# Designing a minibinder for an AlpA family phage regulatory protein

Target, an AlpA family phage regulatory protein from bacteria: MDKIQLSDKAEKEMSEAIKVMAVSAFTEKSQNLIPLDYVAALVGCQYQHTANFIVKQPSFPKGVRLKEKSHPRWIAGEVIRWCRINAKRIK

Starting binder, 67 residues: SEEDEKRVLSLVKQALNMLDLFAAGKISAEEQVDALKEIRDEMAEISPRLGREMAKLIKNVKARYLQ

The predicted pose of the binder on its target:
């Protein structure tokens, strides 16, 4: 009898696809507080690059913490607006 | 297993199709949510983790379009 099981790689790939679909529902007007992995999906960068570089830029919207020592959250619409304003088209 | 991976890929494609139909104005927000819930339930039978990710997608869609 076969186990119902996905490889770790396949499960991670499908989870990332679902996250991309989830963030596609946000607009510049969205007030949802989103965690860093959703921010990474919105900006189209790897999680660690987003954590170490993108969110630390002076122009990037400030994150909020709902409680002391909680993981930061960002307002989805502000992230989307930041992307629009700060993206540069490739010539 | 390979069969499980193919079935999950099919479910992801179905979810994407529902998002596209809604964006094109071909289904209502409620129809989109109902379809996504069925996909969530099927996906959760294969992977509870992916079912939970689908639930987050559904929550976002409901919050955006249904209040």
């Amino acid at each position: 009898m076969d186990k119902i099981q996905l490889s770790d790689k396949a499960e991670k790939e499908m989870s990332e696809a679902i996250k991309v679909m989830a963030v596609s529902a946000f607009t510049e007007k969205s007030q949802n507080l989103i965690p860093l992995d959703y921010v990474a999906a919105l900006v189209g960068c790897q999680y660690q690059h987003t954590a170490n570089f993108i969110v630390k830029q002076p122009s990037f919207p400030k994150g909020v913490r709902l409680k002391e020592k909680s993981h930061p959250r960002w307002i989805a619409g502000e992230v989307i607006r930041w992307c629009r304003i700060n993206a540069k088209r490739i010539k | 297993s390979e069969e499980d991976e193919k079935r999950v890929l099919s479910l992801v494609k179905q979810a994407l199709n529902m998002l596209d139909l809604f964006a094109a104005g071909k289904i209502s927000a409620e129809e989109q949510v109902d379809a996504l819930k069925e996909i969530r339930d099927e996906m959760a039978e294969i992977s509870p983790r992916l079912g939970r990710e689908m639930a987050k997608l559904i929550k976002n869609v409901k919050a955006r379009y249904l209040q």

The site runs along a target helix bearing nonpolar Met14, Ile18, Met21 and Ala22 beside charged Glu11 and Lys19. Target Leu6 lies in a loop at one end, Phe26 in a loop at the other, and Tyr38 on another helix.

The structures and binding effects that follow may be plausible, but they are computed, not measured. Each round changes the baseline, the best binder so far, and is judged against it.

## The binder's helices and connecting loop

Q: Could you estimate whether S47D strengthens, weakens or preserves binding?

A: Weakens, by this estimate. The change adds negative charge to the loop before the binder's third helix. Neither the starting binder nor this variant can be placed reliably on the target, so contacts offer no explanation.

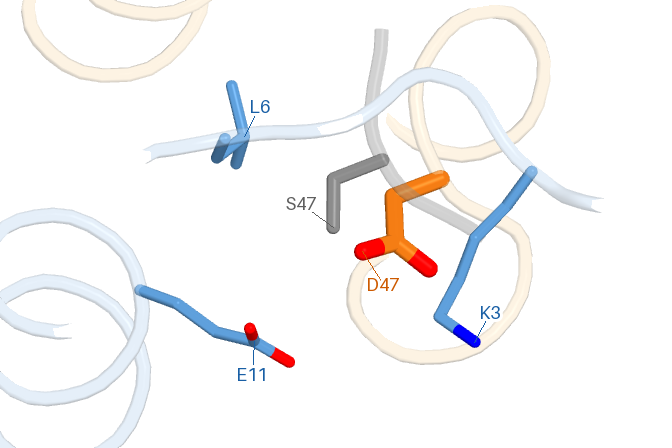
S47D, with the old side chain in gray, the new in orange, and target Lys3, Leu6 and Glu11 in blue. Here and below, any dashes link polar atoms that lie close in one sampled model; a bond that most other predictions lack is treated as absent in the text.

Q: Does the binder bind better with A15W and M54N?

A: No, worse, as predicted. The first helix gains a bulky ring, and the third trades a nonpolar side chain for an amide. With no dependable pose, the cause stays open.

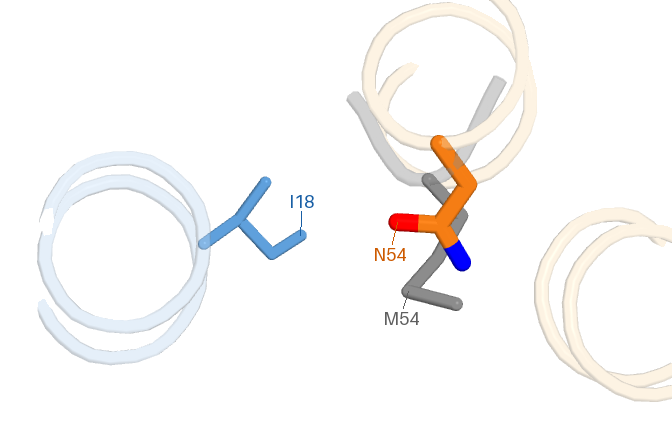
M54N beside target Ile18.

Q: What does A15W alone do to the strength of the complex?

A: Weakens it, in the model. Tryptophan may need more room than this position offers, though the placement is too uncertain to show that.

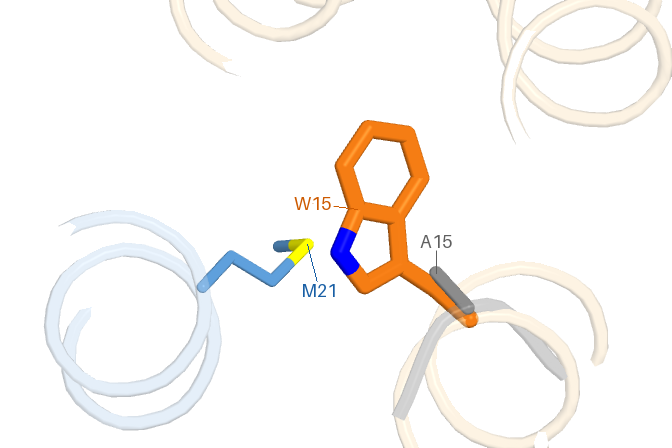
A15W near target Met21, with the old binder laid onto the new pose.

Q: Would M43Y with K56Y make the binder better?

A: Probably not; its predicted binding looks worse. Aromatic rings enter the second and third helices, but no clear binding arrangement emerges to tell us why.

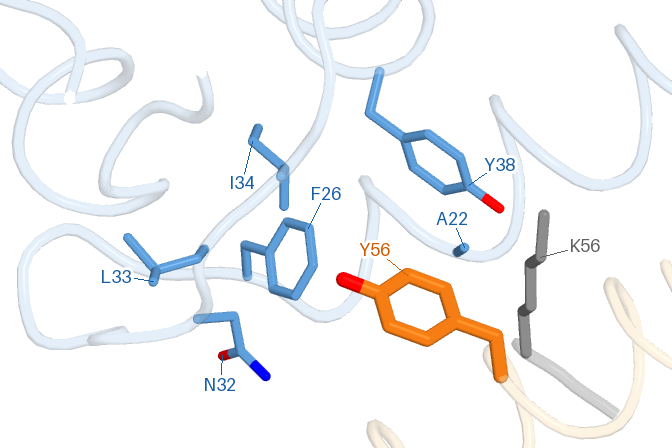
K56Y with target residues including Ala22, Phe26 and Tyr38.

Q: What is your best estimate: does E53H strengthen, weaken or preserve binding?

A: Preserves it, by this estimate. An acid on the third helix becomes a mostly neutral ring, and the pose remains unsettled. We keep the starting baseline.

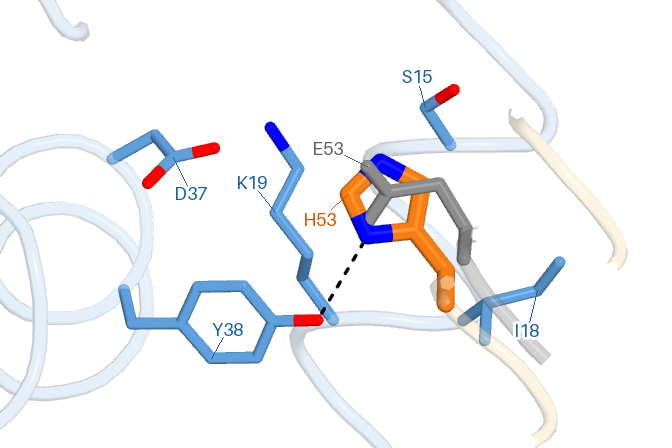
E53H with target residues including Ile18, Lys19 and Tyr38.

Q: Does the binder hold the target better with D4G and L50K?

A: No, the prediction is worse. Glycine may loosen the first helix, while lysine puts charge at a nonpolar position on the third. There are no trustworthy contacts to test either idea.

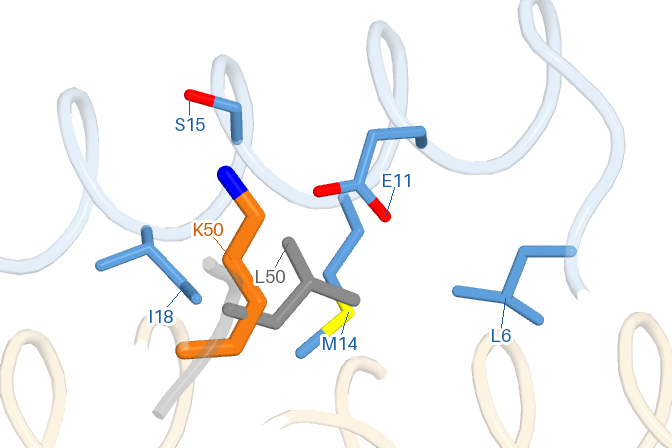
L50K with target Leu6, Glu11, Met14, Ser15 and Ile18.

Q: What does M43K do to the strength of the complex?

A: Weakens it, as computed, again without a reliable pose. Both rounds replacing binder Met43 fare worse, hinting that the second helix prefers a flexible nonpolar side chain here.

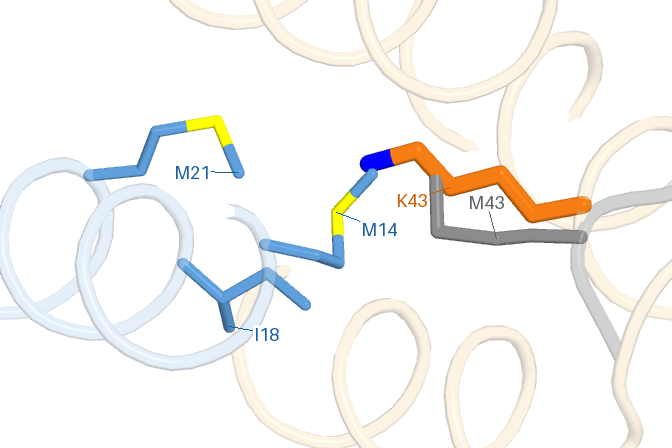
M43K with target Met14, Ile18 and Met21.

Q: Would D4K with E53H improve the binder?

A: Probably not; it looks worse in the model. E53H alone makes little difference, so suspicion falls on the first-helix charge reversal, although the uncertain placement reveals no mechanism.

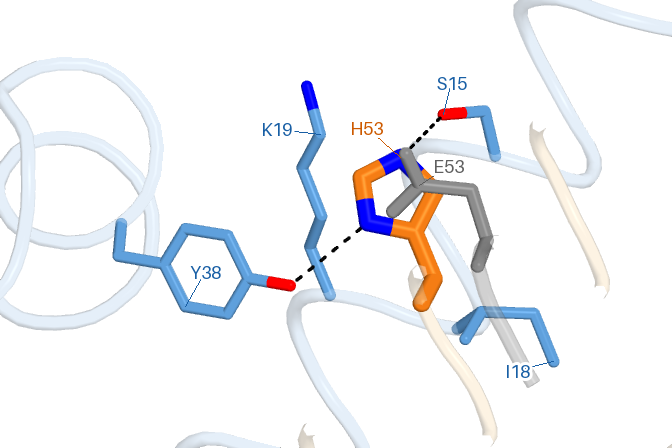
E53H with target Ser15, Ile18, Lys19 and Tyr38.

## Around target Phe26 and Glu11

Q: Could you estimate whether N60I with Q67N strengthens, weakens or preserves binding?

A: Strengthens it greatly, by this estimate, and both changes enter the baseline. The binder now takes a well-defined position, with Ile60 on its third helix resting against target Phe26. Its terminal Asn67 makes no lasting target contact. A branched hydrocarbon suits an aromatic surface better than an amide does, which could explain the gain, but neither change is tested alone.

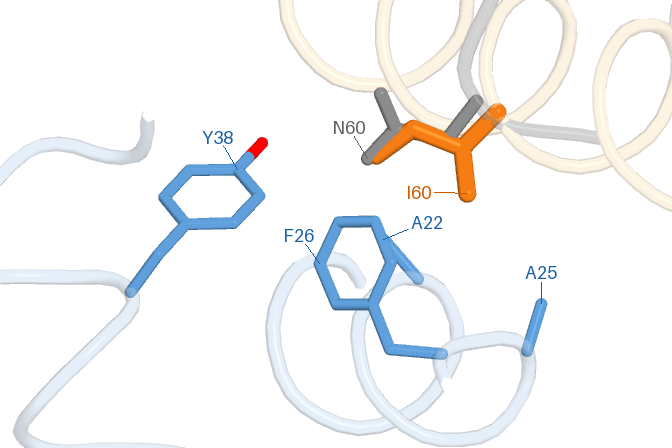
N60I with target Ala22, Ala25, Phe26 and Tyr38.

Q: Does the binder bind better with L16P and R49K?

A: No, far worse, by prediction. On the binder's third helix, Arg49 forms a salt bridge with target Glu11; lysine keeps the contact but loses the bridge. Binder Pro16 touches target Met21 as leucine does, yet proline tends to distort helices. Either change could be responsible, and a new contact between binder Ile60 and target Ala22 does not compensate.

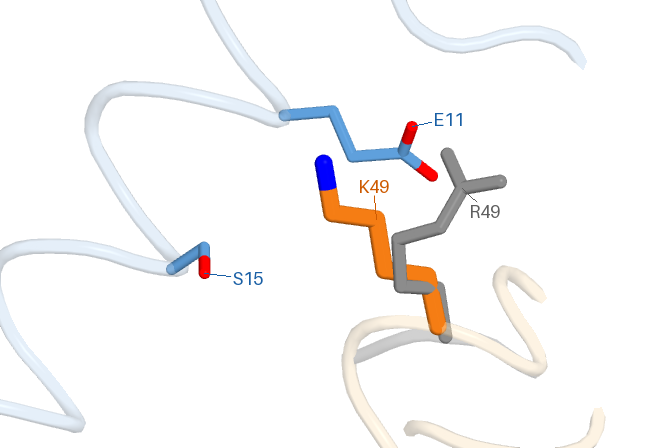
R49K with target Glu11 and Ser15.

Q: What does L50A do to the strength of the complex?

A: Weakens it sharply, in the model. Binder Leu50 reaches from the third helix to target Glu11, Met14, Ser15 and Ile18. With alanine, the defined pose disappears, presumably because a methyl group cannot fill that space.

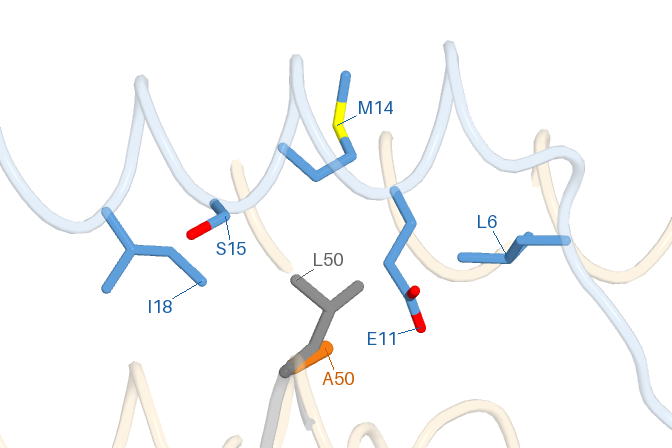
L50A laid onto the earlier pose, with target residues including Met14 and Ile18.

Q: Would S47E with L50M make the binder better?

A: Probably not; predicted binding looks far worse. Binder Ser47 hydrogen-bonds to target Glu11, which a glutamate might repel, and methionine may fit less snugly than binder Leu50. The variant has no reliable placement, and we cannot separate the effects.

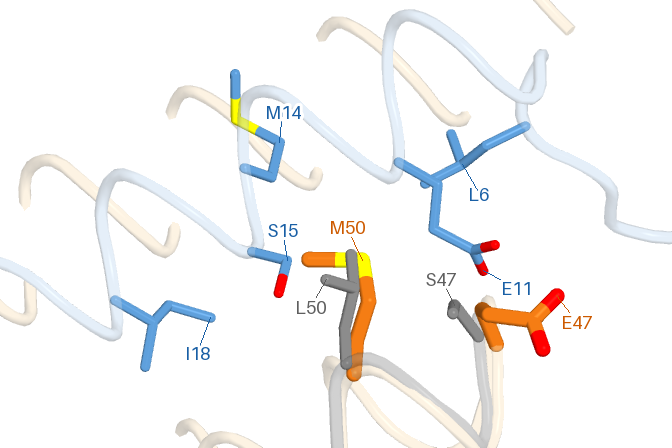
L50M and S47E laid onto the earlier pose, with target residues including Glu11, Met14 and Ile18.

## Along the face from target Leu6 to Met21

Q: By your best estimate, does V8A strengthen, weaken or preserve binding?

A: Strengthens, by this estimate, so V8A joins the baseline. Like valine, this first-helix alanine lies against target Leu6 and Met14. Meanwhile, binder Leu9 loses contact with target Met14, and binder Met43 with target Ile18. The smaller, helix-favoring residue may ease the fit, but the contacts alone do not explain the gain.

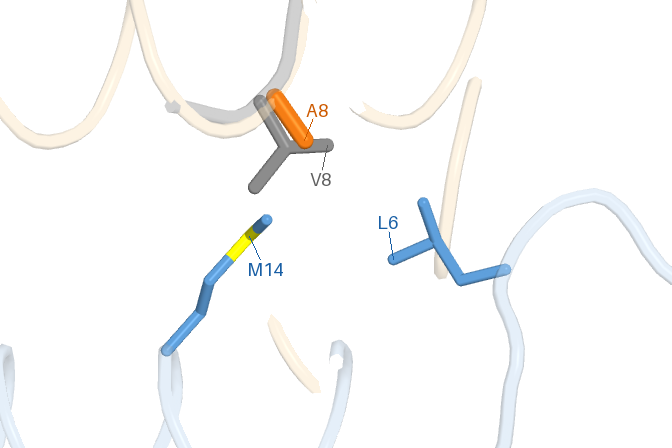
V8A with target Leu6 and Met14.

Q: Does the binder bind better with L16Q and E53H?

A: No, worse, as modelled. Binder Gln16 still meets target Met21. Binder His53 retains glutamate's packing against target Ile18 and Lys19 and its hydrogen bond to Tyr38, and adds Ser15. Other contacts appear too, but binder Leu57 leaves target Ile18. That loss, or a polar amide beside methionine, may outweigh the additions.

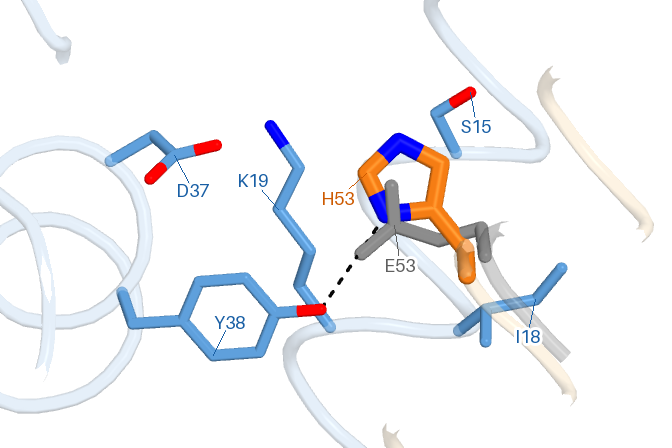
E53H with target Ser15, Ile18, Lys19, Asp37 and Tyr38.

Q: What do S47K and L57M do to the strength of the complex?

A: Weaken it severely, by prediction. In the baseline, binder Ser47 hydrogen-bonds to target Glu11, and Leu57 on the binder's third helix covers target Ile18, Met21 and Ala22. With both replaced, no dependable pose remains, and this round cannot say which change matters.

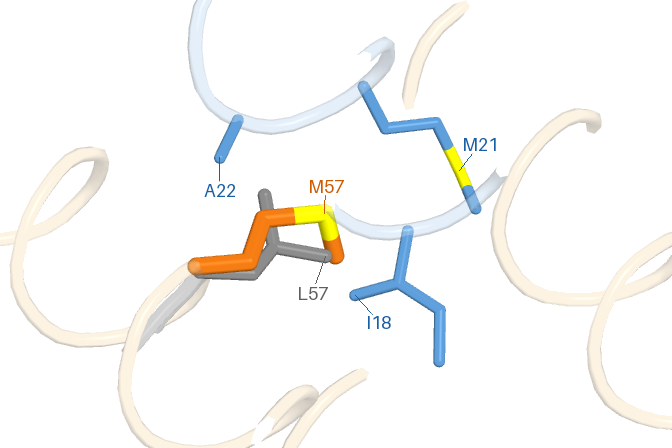
L57M laid onto the earlier pose, with target Ile18, Met21 and Ala22.

Q: Would L57M alone make the binder better?

A: Probably not; computed binding looks unchanged. Methionine covers the same target residues, so either nonpolar side chain seems adequate. The baseline keeps leucine.

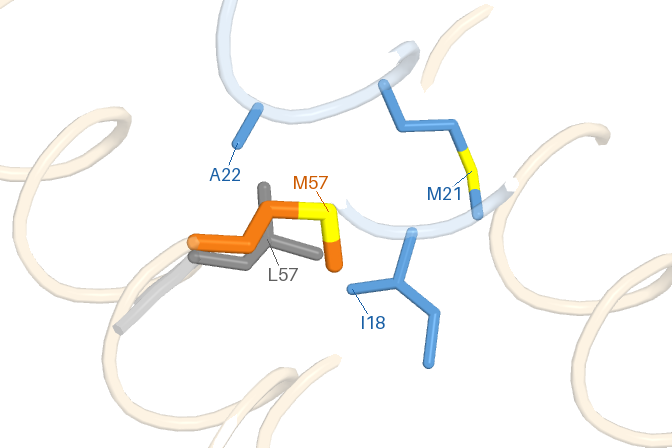
L57M with target Ile18, Met21 and Ala22.

Q: Could you estimate whether S47K alone strengthens, weakens or preserves binding?

A: Weakens it greatly, by this estimate. Lysine replaces serine's hydrogen bond to target Glu11 with a salt bridge and leans on target Leu6, which binder Ala8 no longer touches. Every round replacing binder Ser47 fares worse, whichever charge it introduces. The loop probably needs a small, neutral residue more than it needs a salt bridge.

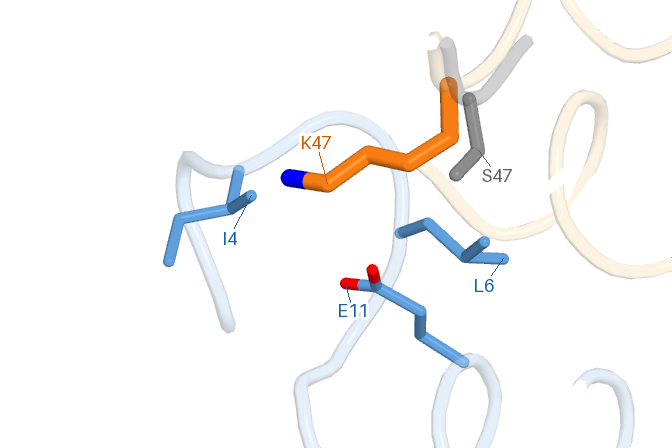
S47K with target Ile4, Leu6 and Glu11.

Q: Does the binder bind better with L19H and E53H?

A: No, about the same in the prediction, and the baseline stands. On the binder's first helix, His19 keeps leucine's contact with target Met21. Binder His53 preserves glutamate's contacts and adds packing against target Ser15 and Tyr38, with no evident benefit.

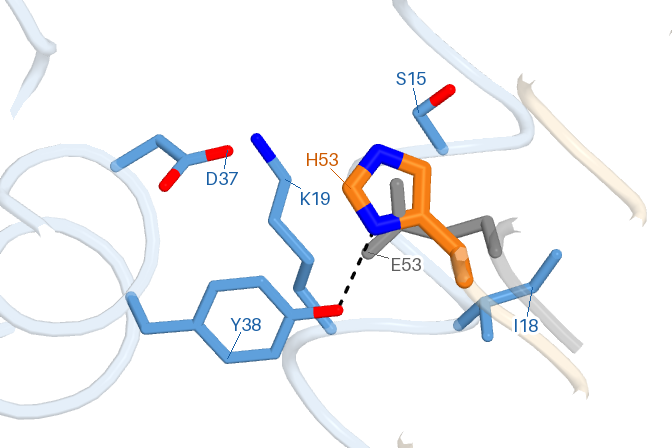
E53H with target residues including Ser15, Lys19 and Tyr38.

Q: What do L16Q and L19H do to the strength of the complex?

A: Nothing notable, as computed, so neither is kept. Both new side chains touch target Met21, as the leucines do, and binder His19 adds a hydrogen bond to target Ser24. That bond may offset the loss of nonpolar surface.

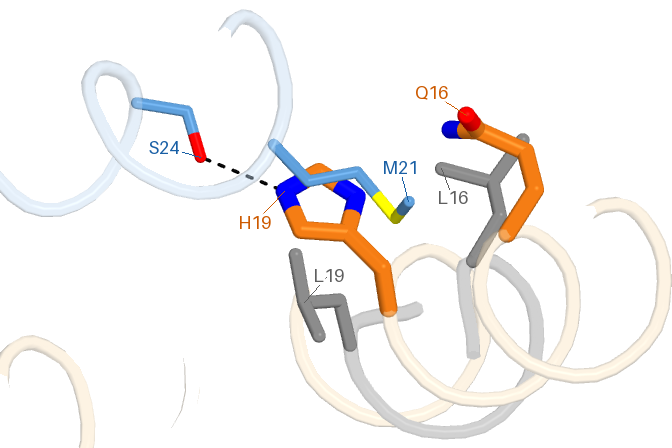
L19H and L16Q with target Met21 and Ser24.

## The interface as a whole

The best design carries V8A, N60I and Q67N, and is predicted to bind far better than the start, through a well-defined interface.

Final binder: SEEDEKRALSLVKQALNMLDLFAAGKISAEEQVDALKEIRDEMAEISPRLGREMAKLIKIVKARYLN

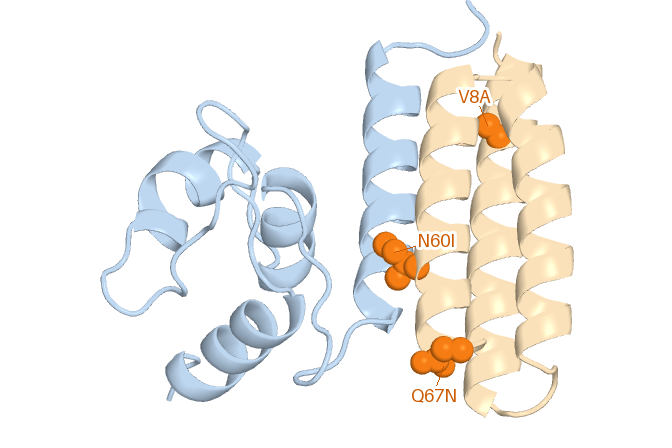
The final complex, with the target pale blue, the binder pale orange, and the side chains changed by V8A, N60I and Q67N as orange spheres.

So what does this target want? The predictions favor a nonpolar stripe on the binder's third helix: Leu50 against target Met14, Met54 against target Ile18, leucine or methionine at 57 over target Ile18, Met21 and Ala22, and Ile60 against target Phe26 and Tyr38. On the binder's first helix, they favor small residues at Ala8, facing target Leu6 and Met14, and Ala15, facing target Met21.

Polar contacts border this stripe. Binder Ser47 and Arg49 engage target Glu11, while binder Glu5 and Glu53 hydrogen-bond to target Ser7 and Tyr38, respectively. Histidine can be tolerated at binder positions 19 and 53.

In the binder, the predictions argue against larger, charged residues at 47, alanine at 50, tryptophan at 15, lysine at 43, and L16P combined with R49K. They favor side chains that fit their space over those that merely add contacts.